Engineer: The target is a START domain protein from Haloquadratum walsbyi: MTTNPAFEHTPDGRKIVVGRELSVGRDIAWNLLRNTQQWTEWGPSVRAVECNQQFIDIDTTGRVQTVGGLWLPFEITSCLSYRWHWRVMKLPATGHRVDQPSTGSPREGCRVIFELPILAAWYIPVCSRALDRIESILL

The starting binder is a nanobody: QVQLVESGGGLVRTGGSLRLSCAASGSTSNLLGMKWYRQAPGLQREWIATIARRGLAHYASSVEGRFTGSRENEETVYLYLNNLEPEDTAVYYCEVEDKKTREFYWGQGTQVTVSS

Folding the sequences together gives this model.
Amino acid sequence: MTTNPAFEHTPDGRKIVVGRELSVGRDIAWNLLRNTQQWTEWGPSVRAVECNQQFIDIDTTGRVQTVGGLWLPFEITSCLSYRWHWRVMKLPATGHRVDQPSTGSPREGCRVIFELPILAAWYIPVCSRALDRIESILL
Amino acid sequence: QVQLVESGGGLVRTGGSLRLSCAASGSTSNLLGMKWYRQAPGLQREWIATIARRGLAHYASSVEGRFTGSRENEETVYLYLNNLEPEDTAVYYCEVEDKKTREFYWGQGTQVTVSS
């Protein structure tokens, strides 16, 4: 499965979704995405993270450092059912989720998806790079 | 174009240990991490471990804490089976996906038998 942008309704509005089918279990991918200590490994826009919780949950707060060196505050606004969304500088940012695979068992496969605001289409290549990194970490 | 060969299976008593290996040959430059599956008689094949290209290992809950995977090099991984129980009796297979073609390759399997 390749990365193919599409439009979807989400709990946080209509979004561009960038996803990839991975042959790794759903829970394994989910734990990677929630682990703040790993964000710098797969997030091309994240240089560093300051957060008191290794694994995020609803209302987790912290700071992320951009590649330009600026520290920006974040807040996790949803984190359940294999989806999390956040605000950065109090602005809605990306959504992150792990869907069941299109075929086979969620123990063996999943579909990792980034959700972008409609006006953030320029960020699609960054999401594709993140998906490449996630695949490289987990497979 | 890719051949996988498992080895290291055998007969062992309950509580014993074995080391399985999986070696890839052929067109190996685009392979993702190697996975271990097992299939007991009359049951469906069950994923048990993945050893990523970078060496990070992931385990099914049924074997976590008892089995340990490691990567020897780009073509060879090991699976250490510790504290074996009769329920671990199965044919153990390795599997790999080519990230360029998205094709899957399987080994022939190696028999592990755990006697009580």

How does it sit?

Analyst: Structures and outcomes here are all computed, not measured. Numbering is sequential, not an antibody scheme.

The binder's CDR1 and CDR2 gather around the end of the target chain, Glu135 to Leu139. Binder Lys35, Glu97 and Phe104 meet target Ser23, while framework Tyr37 and Trp47 cover the target's Glu108 and Ile28.

Engineer: Binder Gly33 in CDR1 grazes target Leu139. Would the binder bind better or worse after Gly33→Leu?

Analyst: Far worse, by prediction. No reliable pose emerges, but leucine may be too bulky for that spot.

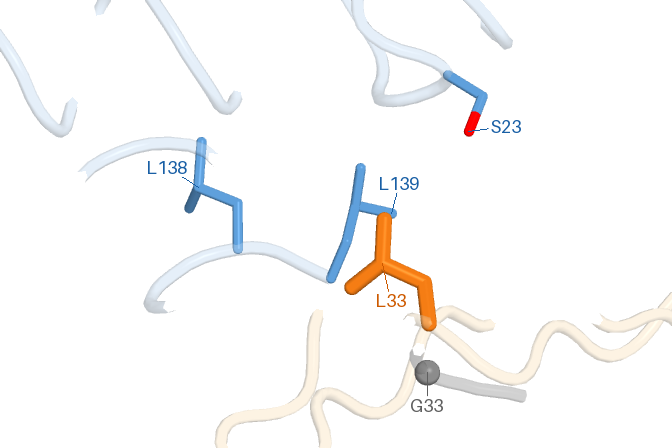
Gly33→Leu overlaid on the reference pose, with old in gray, new in orange and target Ser23, Leu138 and Leu139 in blue. Here and below, any dashes link polar atoms that lie close in one sampled model; the description keeps to bonds found in a majority of the models.

Engineer: In CDR2, Ala52 and Arg53 touch target Leu139, and Arg54 hydrogen-bonds to target Ser136. CDR3's Phe104 rests on target Ser23. What is your best estimate for Ala52→Leu, Arg53→Ile, Arg54→Ile and Phe104→Leu together?

Analyst: They weaken binding greatly, by this estimate. The mutant cannot be placed with confidence, and no single change can be blamed.

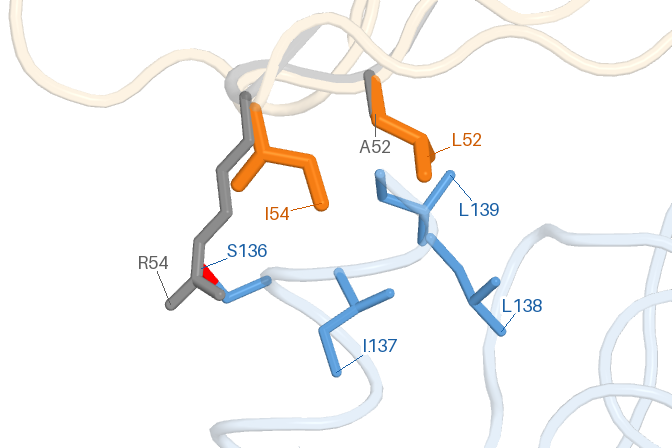
Arg54→Ile and Ala52→Leu overlaid on the reference pose, beside target Ser136 to Leu139.

Engineer: Binder Leu32 touches target Glu135 and Leu139, and His58 meets target Ile28 and Leu138. Binder Glu97 hydrogen-bonds to target Ser23, and Arg102 pairs with target Glu135. Would Leu32→Val, His58→Tyr, Glu97→Arg and Arg102→Lys tighten or loosen the grip?

Analyst: Loosen it sharply, the prediction says. The charge reversal at 97 is one suspect, though there is no dependable pose to check.

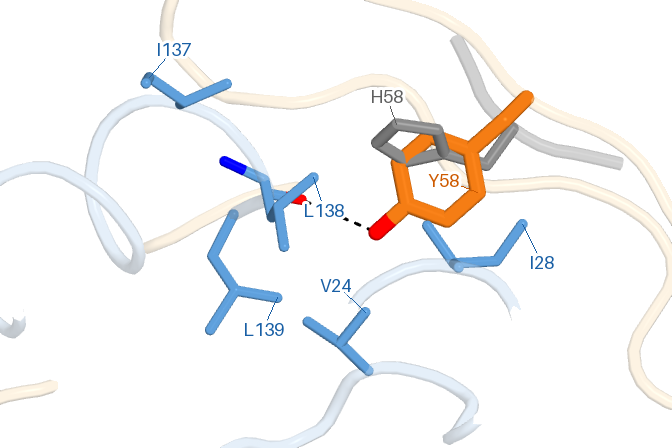
His58→Tyr with target Val24, Ile28 and Leu138.

Engineer: Binder Gly33 and Thr50 brush the target's chain end, Arg54 bonds to its Ser136, and Arg102 lies by its Arg20 and Glu135. Do Gly33→Asn, Thr50→Val, Arg54→Ile and Arg102→Tyr reduce affinity?

Analyst: Yes, they greatly reduce predicted affinity. The placement is uncertain, so crowding at 33 and lost polar contacts are only possibilities.

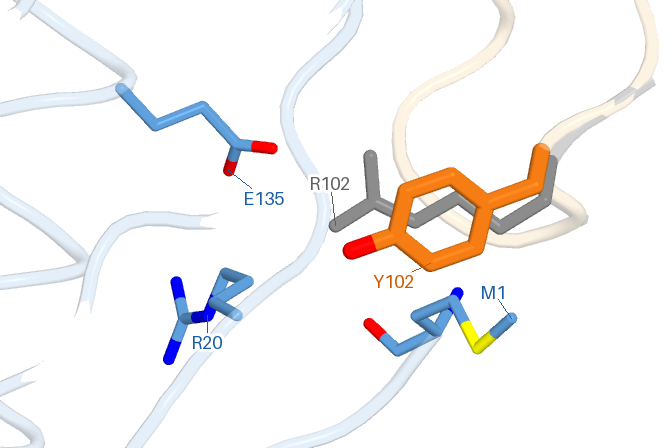
Arg102→Tyr overlaid on the reference pose, near target Met1, Arg20 and Glu135.

Engineer: Binder Gly33 and Arg53 meet target Leu139, while Arg102 and Phe104 reach target Glu135 and Ser23, respectively. Is the mutant with Gly33→Asp, Arg53→Thr, Arg102→Gly and Phe104→Tyr an improvement over the reference, still our starting design?

Analyst: No, it's a large predicted step backward, with no trustworthy pose. Aspartate might sit poorly near the target's terminal carboxylate, but its effect isn't isolated.

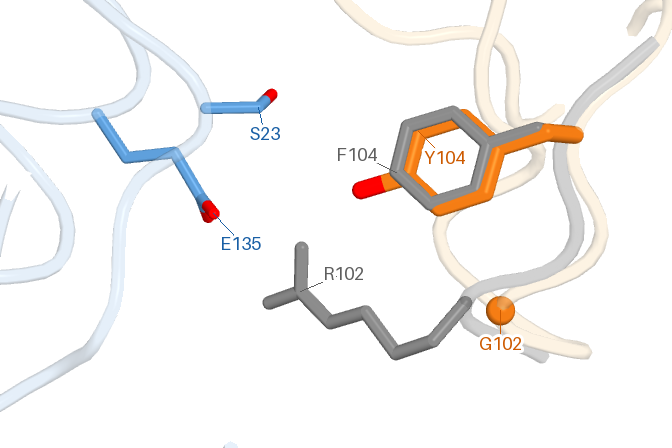
Phe104→Tyr and Arg102→Gly overlaid on the reference pose, with target Ser23 and Glu135.

Engineer: CDR1's Leu32 lies against target Glu135 and Leu139. What would you expect from Leu32→Tyr?

Analyst: Expect stronger binding, probably, so this becomes the reference. Tyrosine keeps both contacts and adds a hydrogen bond to Glu135. A ring with a polar tip seems to suit this partly greasy, partly charged patch. Binder Lys35 loses a hydrogen bond to target Ser23, and Arg102 leaves both its salt bridge with target Glu135 and the like-charged target Arg20.

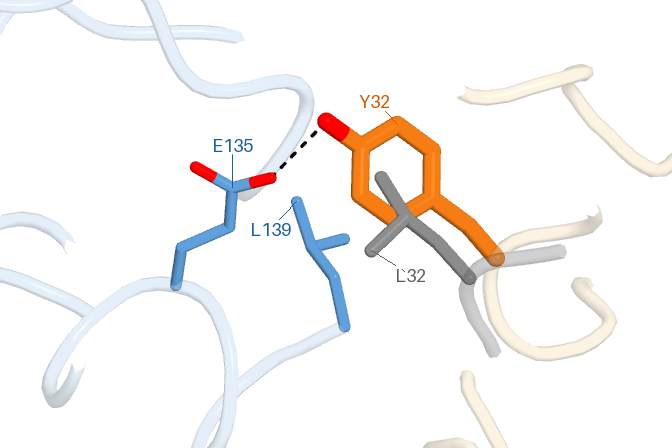
Leu32→Tyr with target Glu135 and Leu139.

Engineer: Binder Thr50 skims target Leu138 and Ala52 touches target Leu139. Binder Arg54 and Glu97 bond to target Ser136 and Ser23. Would binding be better or worse after Thr50→Pro, Ala52→Gly, Arg54→His and Glu97→Thr?

Analyst: Much worse, apparently, with no settled pose in the prediction. Proline restricts a backbone and glycine frees it, so CDR2 may lose its shape.

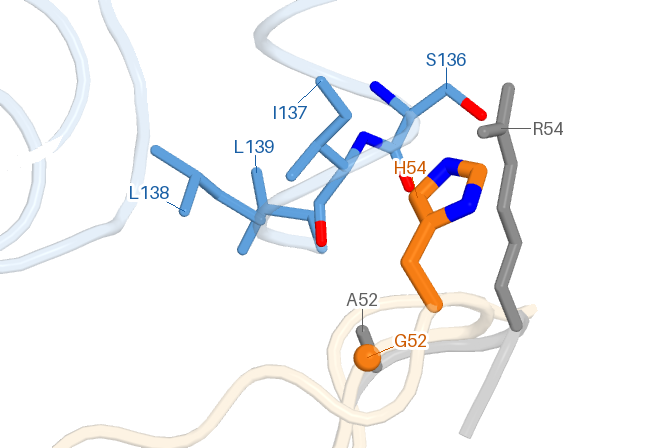
Ala52→Gly and Arg54→His overlaid on the reference pose, beside target Ser136 to Leu139.

Engineer: Binder Phe104 has no consistent target contact in this reference. Would you estimate that Phe104→Arg strengthens, weakens or preserves binding?

Analyst: Strengthens, by this estimate, and it joins Tyr32 in the reference. The arginine only just reaches target Glu108, while binder Tyr37 gains a hydrogen bond to that glutamate. A positive charge plausibly suits this acidic loop residue.

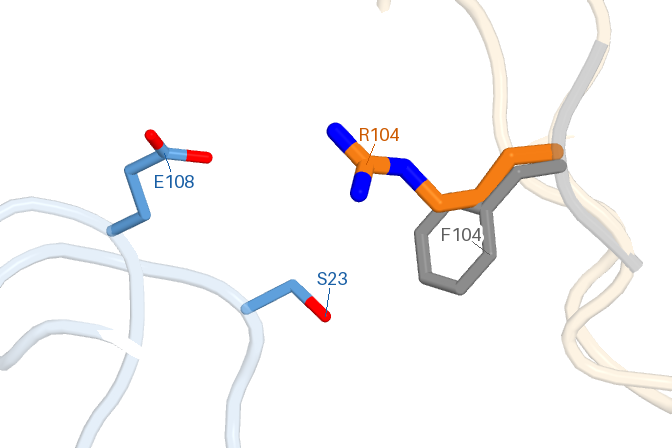
Phe104→Arg with target Ser23 and Glu108.

Engineer: CDR3's Glu97 hydrogen-bonds to target Ser23. Does Glu97→His reduce affinity?

Analyst: Yes, computed affinity falls steeply, and no clear pose remains. Histidine probably cannot reproduce the carboxylate's reach or charge beside the serine.

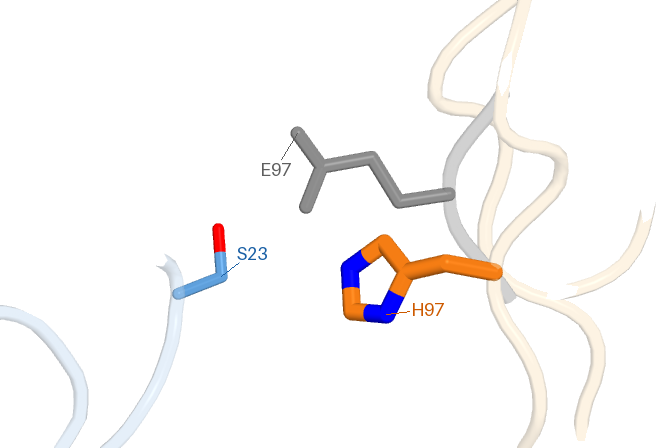
Glu97→His with target Ser23.

Engineer: Binder Gly33 makes only glancing contact with target Leu139. Is Gly33→Ala an improvement over the reference?

Analyst: No, it's a predicted step backward. Alanine does settle against Leu139, but binder His58 loses its hydrogen bond to the backbone of target Leu138. Even a methyl group may nudge the target's tail out of position.

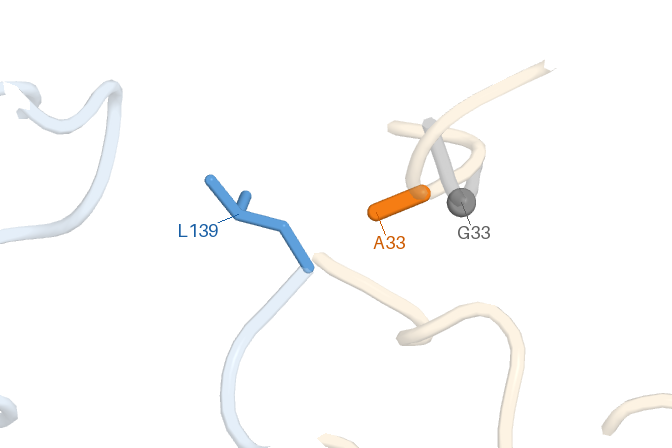
Gly33→Ala with target Leu139.

Engineer: Binder Asn30 and Glu103 have no lasting target contacts. Its Arg54 touches and bonds to target Ser136, and its His58 meets target Ile28 and the Leu138 backbone. What would you expect from Asn30→Gly, Arg54→Lys, His58→Tyr and Glu103→Gln?

Analyst: Expect stronger binding, probably, and all four enter the reference. Tyr58 keeps histidine's contacts, including the backbone hydrogen bond, and adds packing against target Leu138. Binder Trp47 regains contact with target Ile28. Lys54 retains the serine bond, while Gly30 and Gln103 still lack stable partners. Fuller hydrophobic packing could explain the gain, but no change can take sole credit.

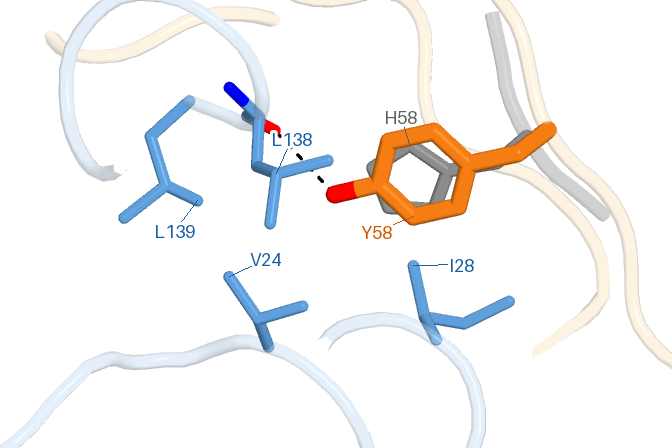
His58→Tyr with target Val24, Ile28, Leu138 and Leu139.

Engineer: Binder Gly33 and Thr50 lightly touch the target's tail, and Arg53 bonds backbone to backbone with target Leu139. Binder Arg104 now forms a salt bridge with target Glu108. Would Gly33→Ser, Thr50→Ile, Arg53→Lys and Arg104→Val tighten or loosen the grip?

Analyst: Loosen it greatly, as modelled, leaving no convincing pose. Valine cannot form that salt bridge, and extra bulk at 33 and 50 may crowd the tail.

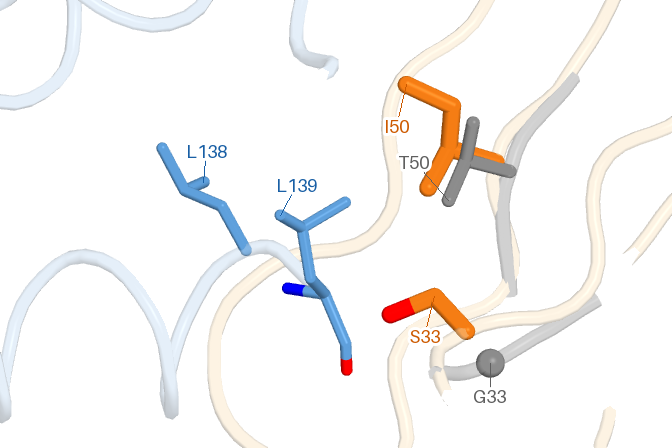
Thr50→Ile and Gly33→Ser overlaid on the reference pose, with target Leu138 and Leu139.

Engineer: Binder Tyr58 rests on target Ile28 and Leu138 and bonds to the latter's backbone. Would binding be better or worse after Tyr58→Phe?

Analyst: Worse, the prediction suggests. The ring still touches both residues, but the hydrogen bond goes, as does binder Leu56's contact with target Ile137. The hydroxyl likely helps anchor CDR2.

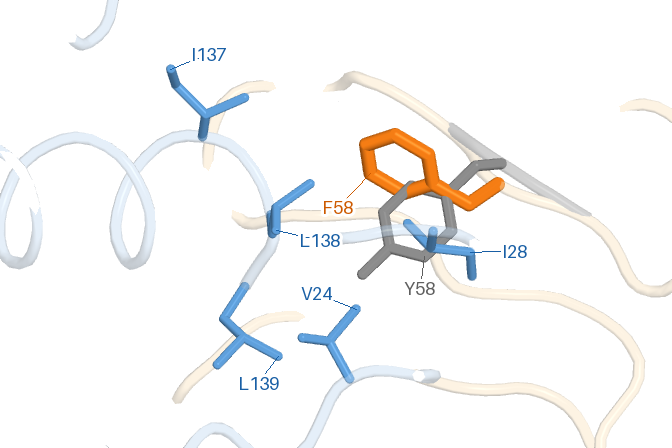
Tyr58→Phe with target Ile28, Ile137 and Leu138.

Engineer: Binder Gly33 still just brushes target Leu139. What is your best estimate for Gly33→Phe?

Analyst: It weakens binding severely, by this estimate. There is no credible pose, which fits the idea of too little room for a side chain.

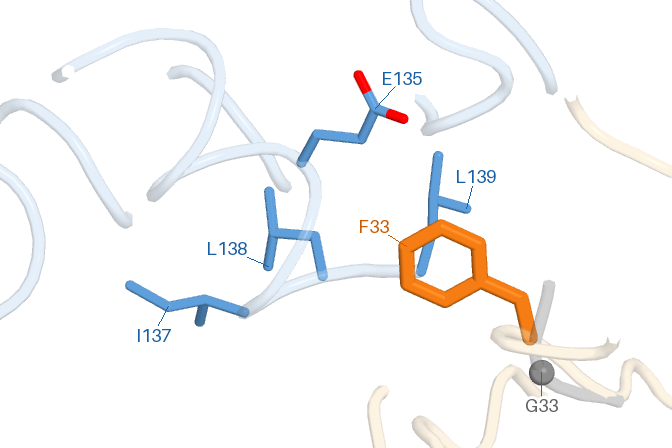
Gly33→Phe overlaid on the reference pose, with target Glu135, Ile137, Leu138 and Leu139.

Engineer: Binder Ala52 nestles against target Leu138 and Leu139, and Lys54 bonds to target Ser136. Binder Arg102 now meets target Met1 and Ser23, and Arg104 pairs with target Glu108. Would Ala52→Ser, Lys54→Arg, Arg102→Lys and Arg104→Ala tighten or loosen the grip?

Analyst: Loosen it a great deal, by prediction. Ser52 keeps only target Leu139, and Arg54 lies against target Ser136 and Ile137 without the hydrogen bond. Lys102 and Ala104 disengage, and binder Tyr37, Trp47 and Leu56 lose packing. Binder Gly33 gains a backbone bond to target Leu139 and Tyr58 reaches target Val24, but these evidently do not offset such widespread losses.

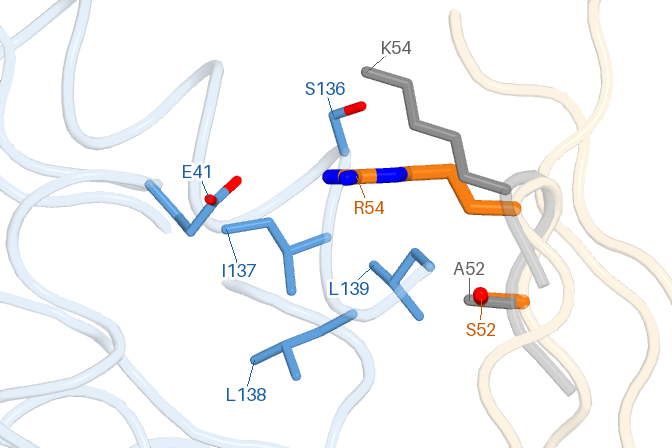
Ala52→Ser and Lys54→Arg with target Glu41 and Ser136 to Leu139.

Engineer: Which design comes out best overall?

Analyst: The one carrying Asn30→Gly, Leu32→Tyr, Arg54→Lys, His58→Tyr, Glu103→Gln and Phe104→Arg. It is predicted to bind far better than the start, with a confidently modelled interface.

Its sequence is: QVQLVESGGGLVRTGGSLRLSCAASGSTSGLYGMKWYRQAPGLQREWIATIARKGLAYYASSVEGRFTGSRENEETVYLYLNNLEPEDTAVYYCEVEDKKTRQRYWGQGTQVTVSS

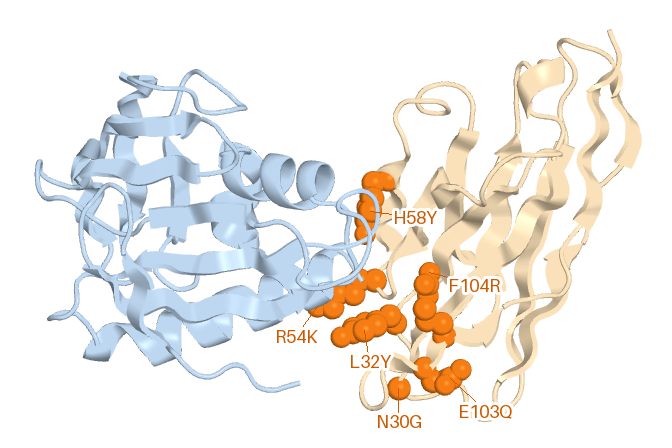
The final complex, with the target pale blue, the binder pale orange and side chains that differ from the start as orange spheres.

Engineer: What does this target want from a binder?

Analyst: The predictions favor holding its chain end with rings that both pack and hydrogen-bond: binder Tyr32 at target Glu135 and Leu139, and binder Tyr58 at target Ile28 and Leu138. They also favor binder Glu97 facing target Ser23, and a positive Arg104 by target Glu108. The binder's small Ala52 and hydrogen-bonding Lys54 and Arg102 support the modelled interface, though their separate contributions are unresolved.

They disfavor adding a side chain at binder Gly33, removing the Tyr58 hydroxyl, or giving up the carboxylate at 97.